User: How does this minibinder sit on its target, a Pseudomonadota protein containing a putative MazG NTP pyrophosphohydrolase catalytic core?

Target: MKDYQHRVEEWLVACFPPESWSNKHERVHRFLEESLELAQAHGCSKEDAITLVSYVYGRPTGQPDAETGGVLVTLAALCSATEVDLAGAGERELAKNWARIDAIRQKQASKPPGSPLPE

Starting design: QNRLSKYSRERQEKMLRRVGNFLEYAEEYIEEIAKAAPESRASFEESYADKKELYAELQEALQ

Reply: The binder's first helix lies against target E9, V13, A14, P18, W21 and S22. Its second shares much of that patch and reaches target W98 through R105. All structures and mutation effects here are computed, not measured.

User: Is F22→I + E28→D bad news for binding?

Reply: Yes, predicted binding suffers, so the start remains the running best. Binder F22 rests on target V13 and A14, while binder E28 has no steady partner. The mutant has no reliable pose, perhaps because isoleucine covers less of that hydrophobic patch.

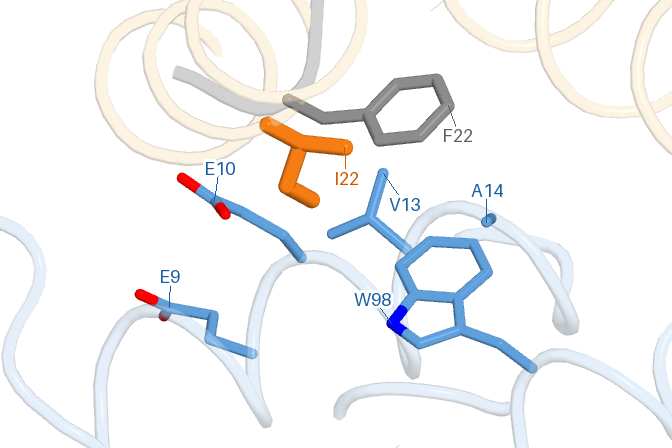
F22→I overlaid on the earlier pose near target V13 and A14, with the old side chain gray, the new orange and target residues blue. Each close-up shows one of several predicted models, with close polar atoms joined by dashes; the discussion ignores those that don't recur across predictions.

User: Would you expect R18→L + Y25→F + D50→E to help engagement?

Reply: Yes, it should help, and this becomes the running best. L18 still touches target E9 without the salt bridge, F25 packs against target E10 and W98 where tyrosine only grazed E10, and E50 keeps the bridge to target R105. Better packing may outweigh the losses, which include binder A37's contact with target A99.

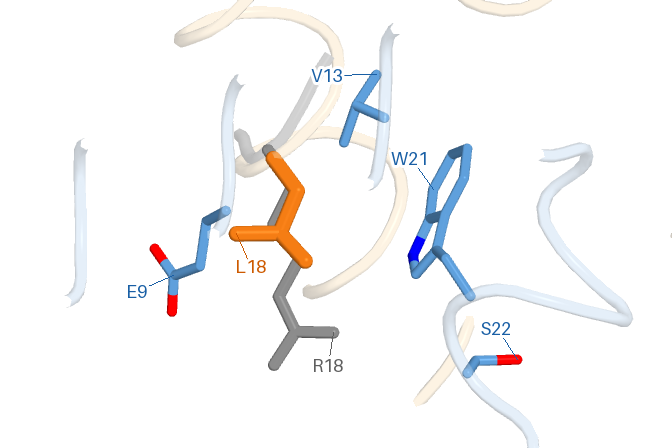
R18→L beside target E9, V13 and W21.

User: How would binding shift with V19→G + F22→N + K51→F?

Reply: It would likely weaken sharply, with no dependable pose. The mutations remove hydrophobic cover from target W21, V13 and A14, plus lysine's hydrogen bond to the target V13 backbone. Glycine may also loosen the first helix.

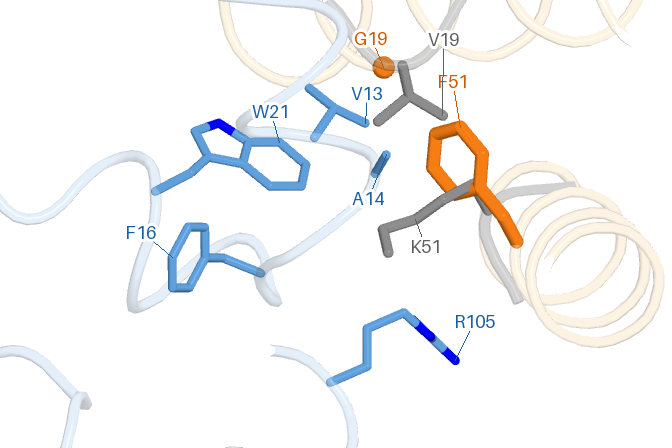
K51→F and V19→G overlaid on the earlier pose near target V13 and W21.

User: Is L18→Y + S47→W bad news?

Reply: Yes, predicted binding suffers badly and the placement becomes uncertain. Binder S47 hydrogen-bonds to the target A14 backbone and nestles against target R105, where tryptophan may not fit. Tyrosine also adds bulk beside target E9.

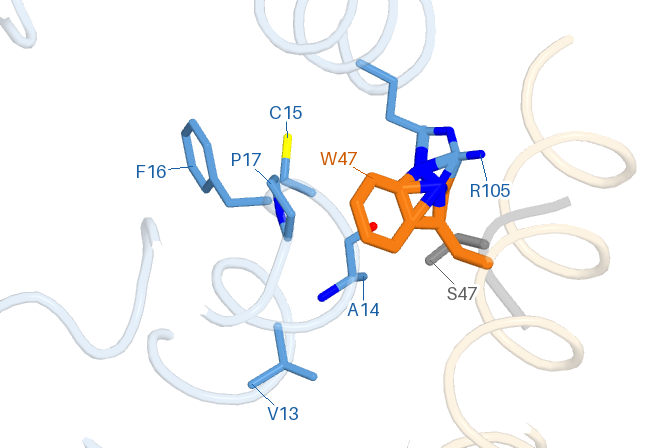
S47→W near target A14 and R105.

User: Should L18→R + S43→A + E50→D help engagement?

Reply: No, it should hinder it greatly, leaving no clear pose. Two mutations restore starting residues facing target E9 and R105, while alanine removes the hydroxyl through which binder S43 hydrogen-bonds to that arginine. Their shares can't be separated.

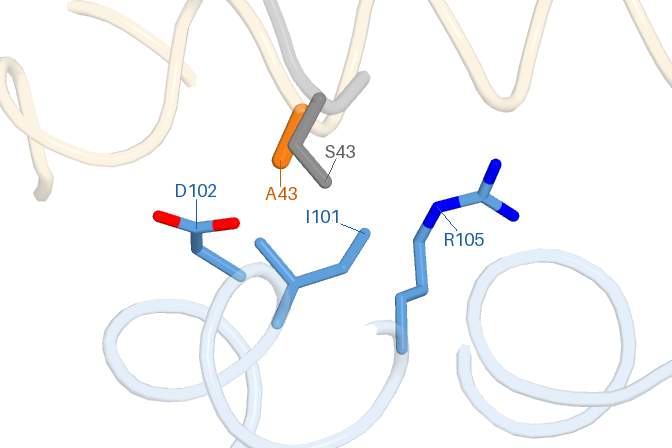
S43→A near target D102 and R105.

User: What would F25→H + S43→R + E46→Q do to binding?

Reply: It would probably fall steeply, and the docking is unresolved. Histidine offers target E10 and W98 a more polar ring. Target R105 may repel the incoming arginine, and it also loses a marginal acidic neighbour in binder E46.

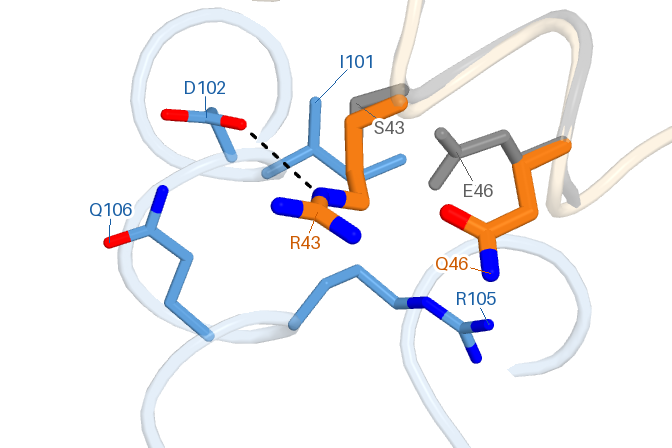
S43→R and E46→Q near target D102 and R105.

User: Does E46→D + K51→L spell trouble?

Reply: Yes, modelled binding drops heavily, with no settled pose. Leucine's side chain cannot replace lysine's hydrogen bond to the target V13 backbone, and aspartate has less reach toward target R105. Either could contribute.

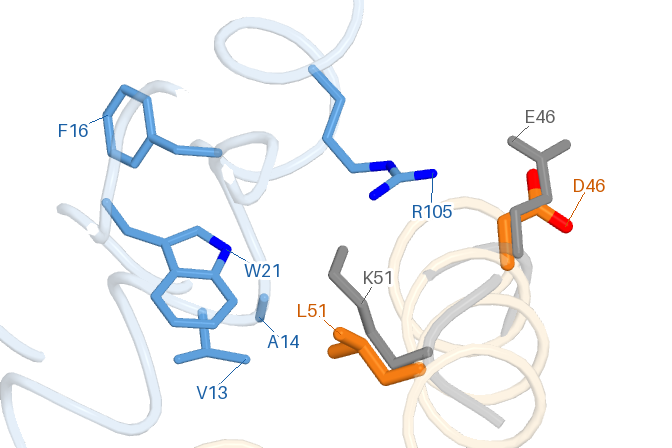
K51→L and E46→D near target V13 and R105.

User: Would you expect K6→R + L18→Y to help?

Reply: No, it should hinder engagement severely, and the mutant can't be placed reliably. Binder K6 sits in a loop without a steady partner, so crowding by tyrosine beside target E9 is the likelier, though unproven, cause.

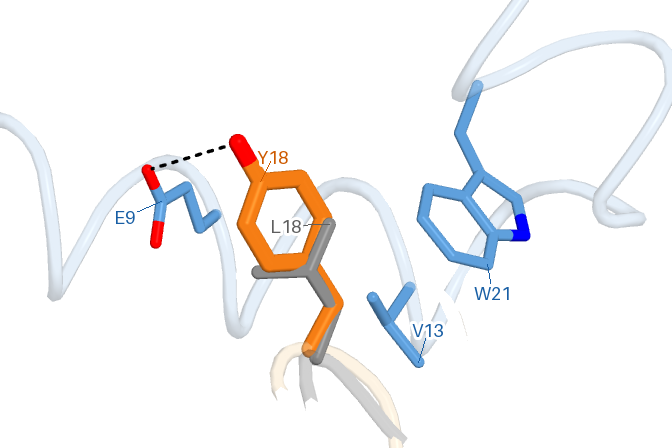
L18→Y near target E9, V13 and W21.

User: How would binding shift with R11→H + F25→W + F44→L?

Reply: It would likely weaken greatly, with the pose in doubt. Both phenylalanines touch target W98, so enlarging one and shrinking the other may spoil that fit. Histidine may also miss arginine's hydrogen bond to target S22.

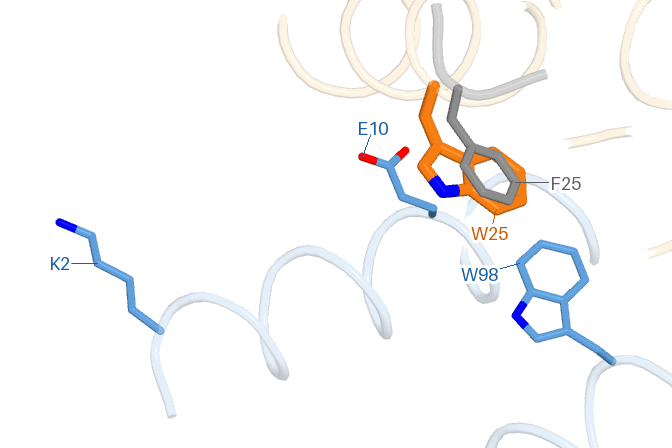
F25→W near target E10 and W98.

User: Is K6→R + S47→W + L54→V bad news?

Reply: Yes, predicted binding is far poorer, and no convincing pose emerges. Alongside the loop mutation, tryptophan again replaces the serine bonded to target A14, while the shorter valine may fall short of target P18 and W21.

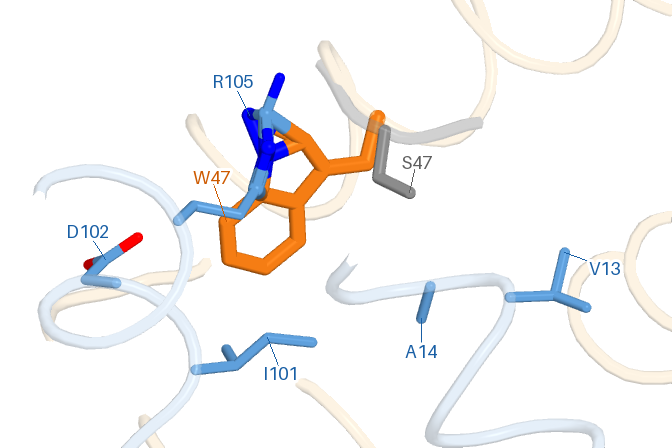
S47→W beside target A14, I101 and R105.

User: Should Q12→L + M15→F help engagement?

Reply: Yes, it should, and both mutations join the running best. On the first helix, F15 keeps methionine's contacts with target P18 and W21 and adds target S22, suggesting a broad ring suits this surface. Position 12 has no steady target contact before or after, though an indirect contribution is possible.

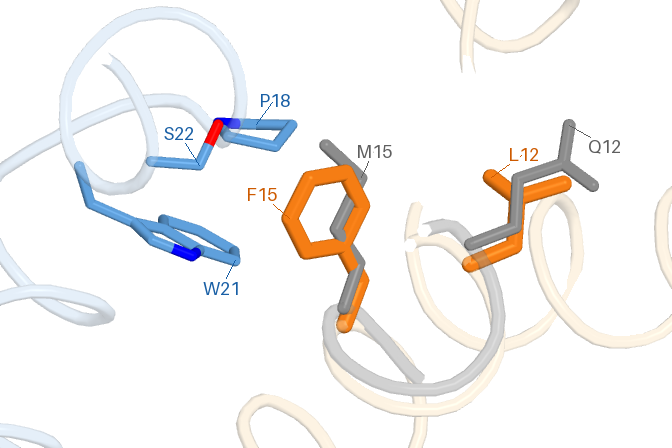
M15→F and Q12→L with target P18, W21 and S22.

User: Where would L18→R + S43→A + S47→L take binding?

Reply: Probably far down, with no trustworthy pose. Binder L18 now touches target W21 as well as E9, a setting that may suit arginine less. Replacing the serines removes hydroxyls that bond to target R105 and A14.

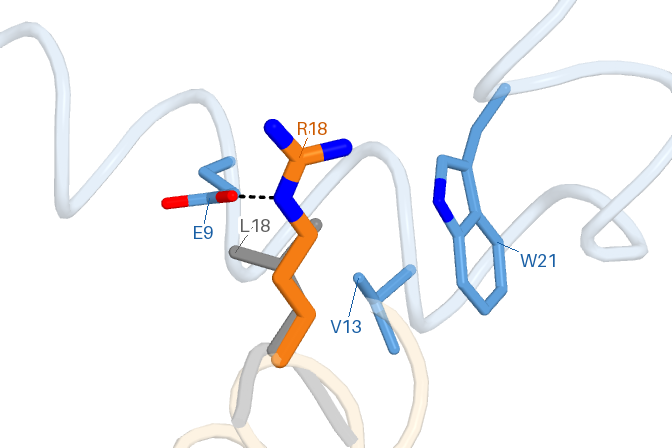
L18→R near target E9 and W21.

User: Does L18→R + S43→D hurt?

Reply: Yes, predicted binding suffers greatly. Arginine could in principle pair with target E9, and aspartate with target R105, but no firm pose supports that. Lost leucine packing or repulsion from target D102, which binder S43 touches, may dominate.

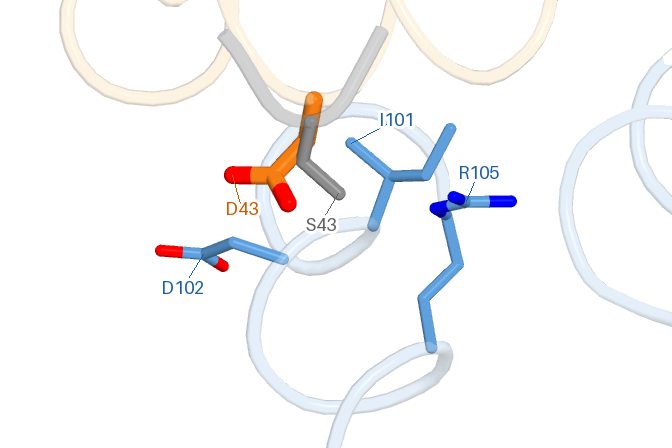
S43→D near target D102 and R105.

User: Would you expect Y7→Q + F15→R + L18→I to help?

Reply: No, it should hinder engagement strongly, and the placement is unclear. Binder Y7 only brushes the target from a loop. More plausibly, arginine poorly replaces the ring on target P18 and W21, or beta-branched isoleucine fits worse beside target E9.

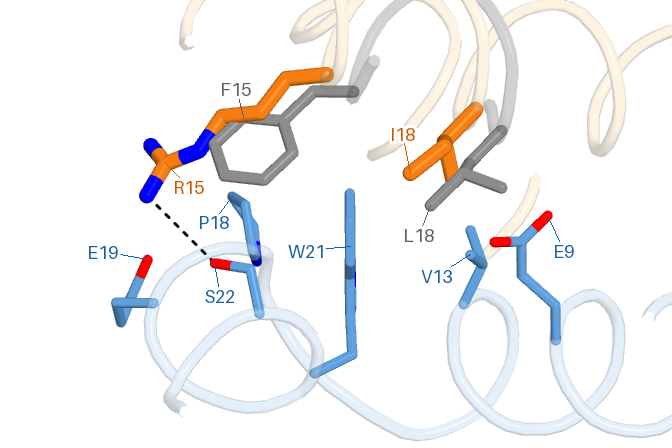
F15→R and L18→I near target E9, P18 and W21.

User: How would binding respond to R11→Q + F25→Y + S47→F?

Reply: It would likely weaken drastically, without a definite pose. Binder R11 only skims target S22 at this stage. Tyrosine returns a hydroxyl near target E10 and W98, while phenylalanine forfeits serine's bond to target A14 and may crowd the site.

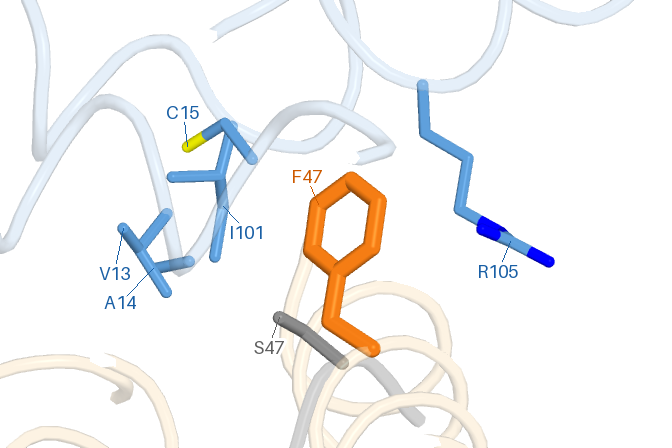
S47→F near target A14 and R105.

User: Is A36→D + A37→S + S40→A bad news?

Reply: No, good news: predicted binding rises, making this the running best. Around the turn between the helices, D36 takes over position 37's contact with target A99, and position 40 gives up its hydrogen bond to that residue's backbone. Binder Y29, E39 and F44 gain contacts with target W98, D102 and I101 respectively, suggesting the region settles more snugly.

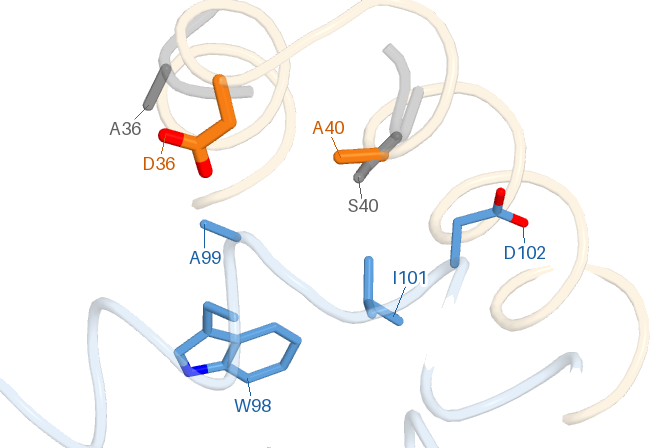
S40→A and A36→D near target A99 and I101.

User: Should Y7→D + E50→L help engagement?

Reply: No, it should hinder it greatly, leaving the pose uncertain. Leucine cannot keep the salt bridge to target R105. Aspartate may also be repelled by target E19, which the tyrosine lightly touches.

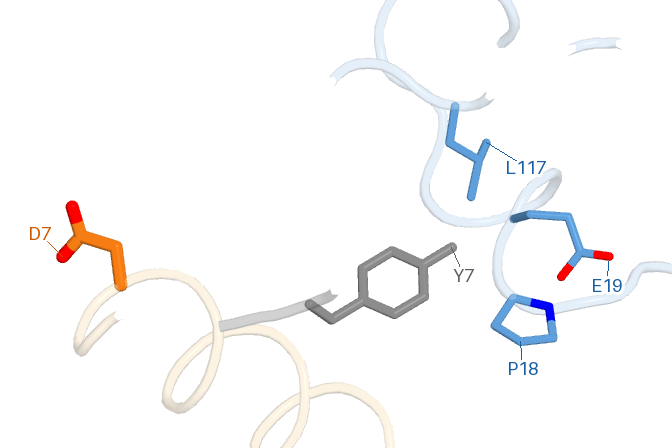
Y7→D overlaid on the earlier pose near target P18 and E19.

User: Which design comes out best overall?

Reply: The one carrying R18→L + Y25→F + D50→E, Q12→L + M15→F and A36→D + A37→S + S40→A. It is predicted to bind far better than the start, with a confidently modelled interface.

Final design: QNRLSKYSRERLEKFLRLVGNFLEFAEEYIEEIAKDSPEARASFEESYAEKKELYAELQEALQ

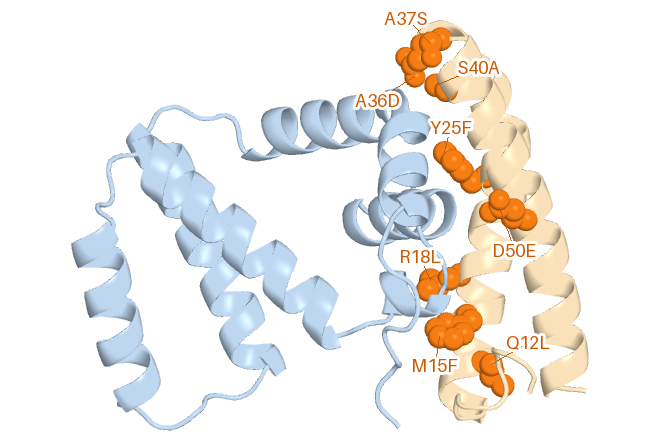
The final complex, with the target pale blue, the binder pale orange and side chains that differ from the start as orange spheres.

User: So what does this target want from a binder?

Reply: The predictions favor hydrophobic side chains over two patches. On one, binder F15, V19 and L54 cover the area around target P18 and W21, F22 covers target V13 and A14, and L18 lies against target E9. On the other, aromatic F25, Y29 and F44 gather around target W98.

They also favor precise polar contacts from the second helix: glutamates at 46 and 50 and serine at 43 for target R105, a small serine at 47 for the target A14 backbone, and lysine at 51 for the target V13 backbone. From the first helix, R11 hydrogen-bonds to target S22.

Because the mutations come in groups, individual preferences remain inferences. Still, the predictions argue against bulk at binder position 47, replacing S43, L18 or K51, removing the rings at 15, 22 or 44, and losing the acid at 50.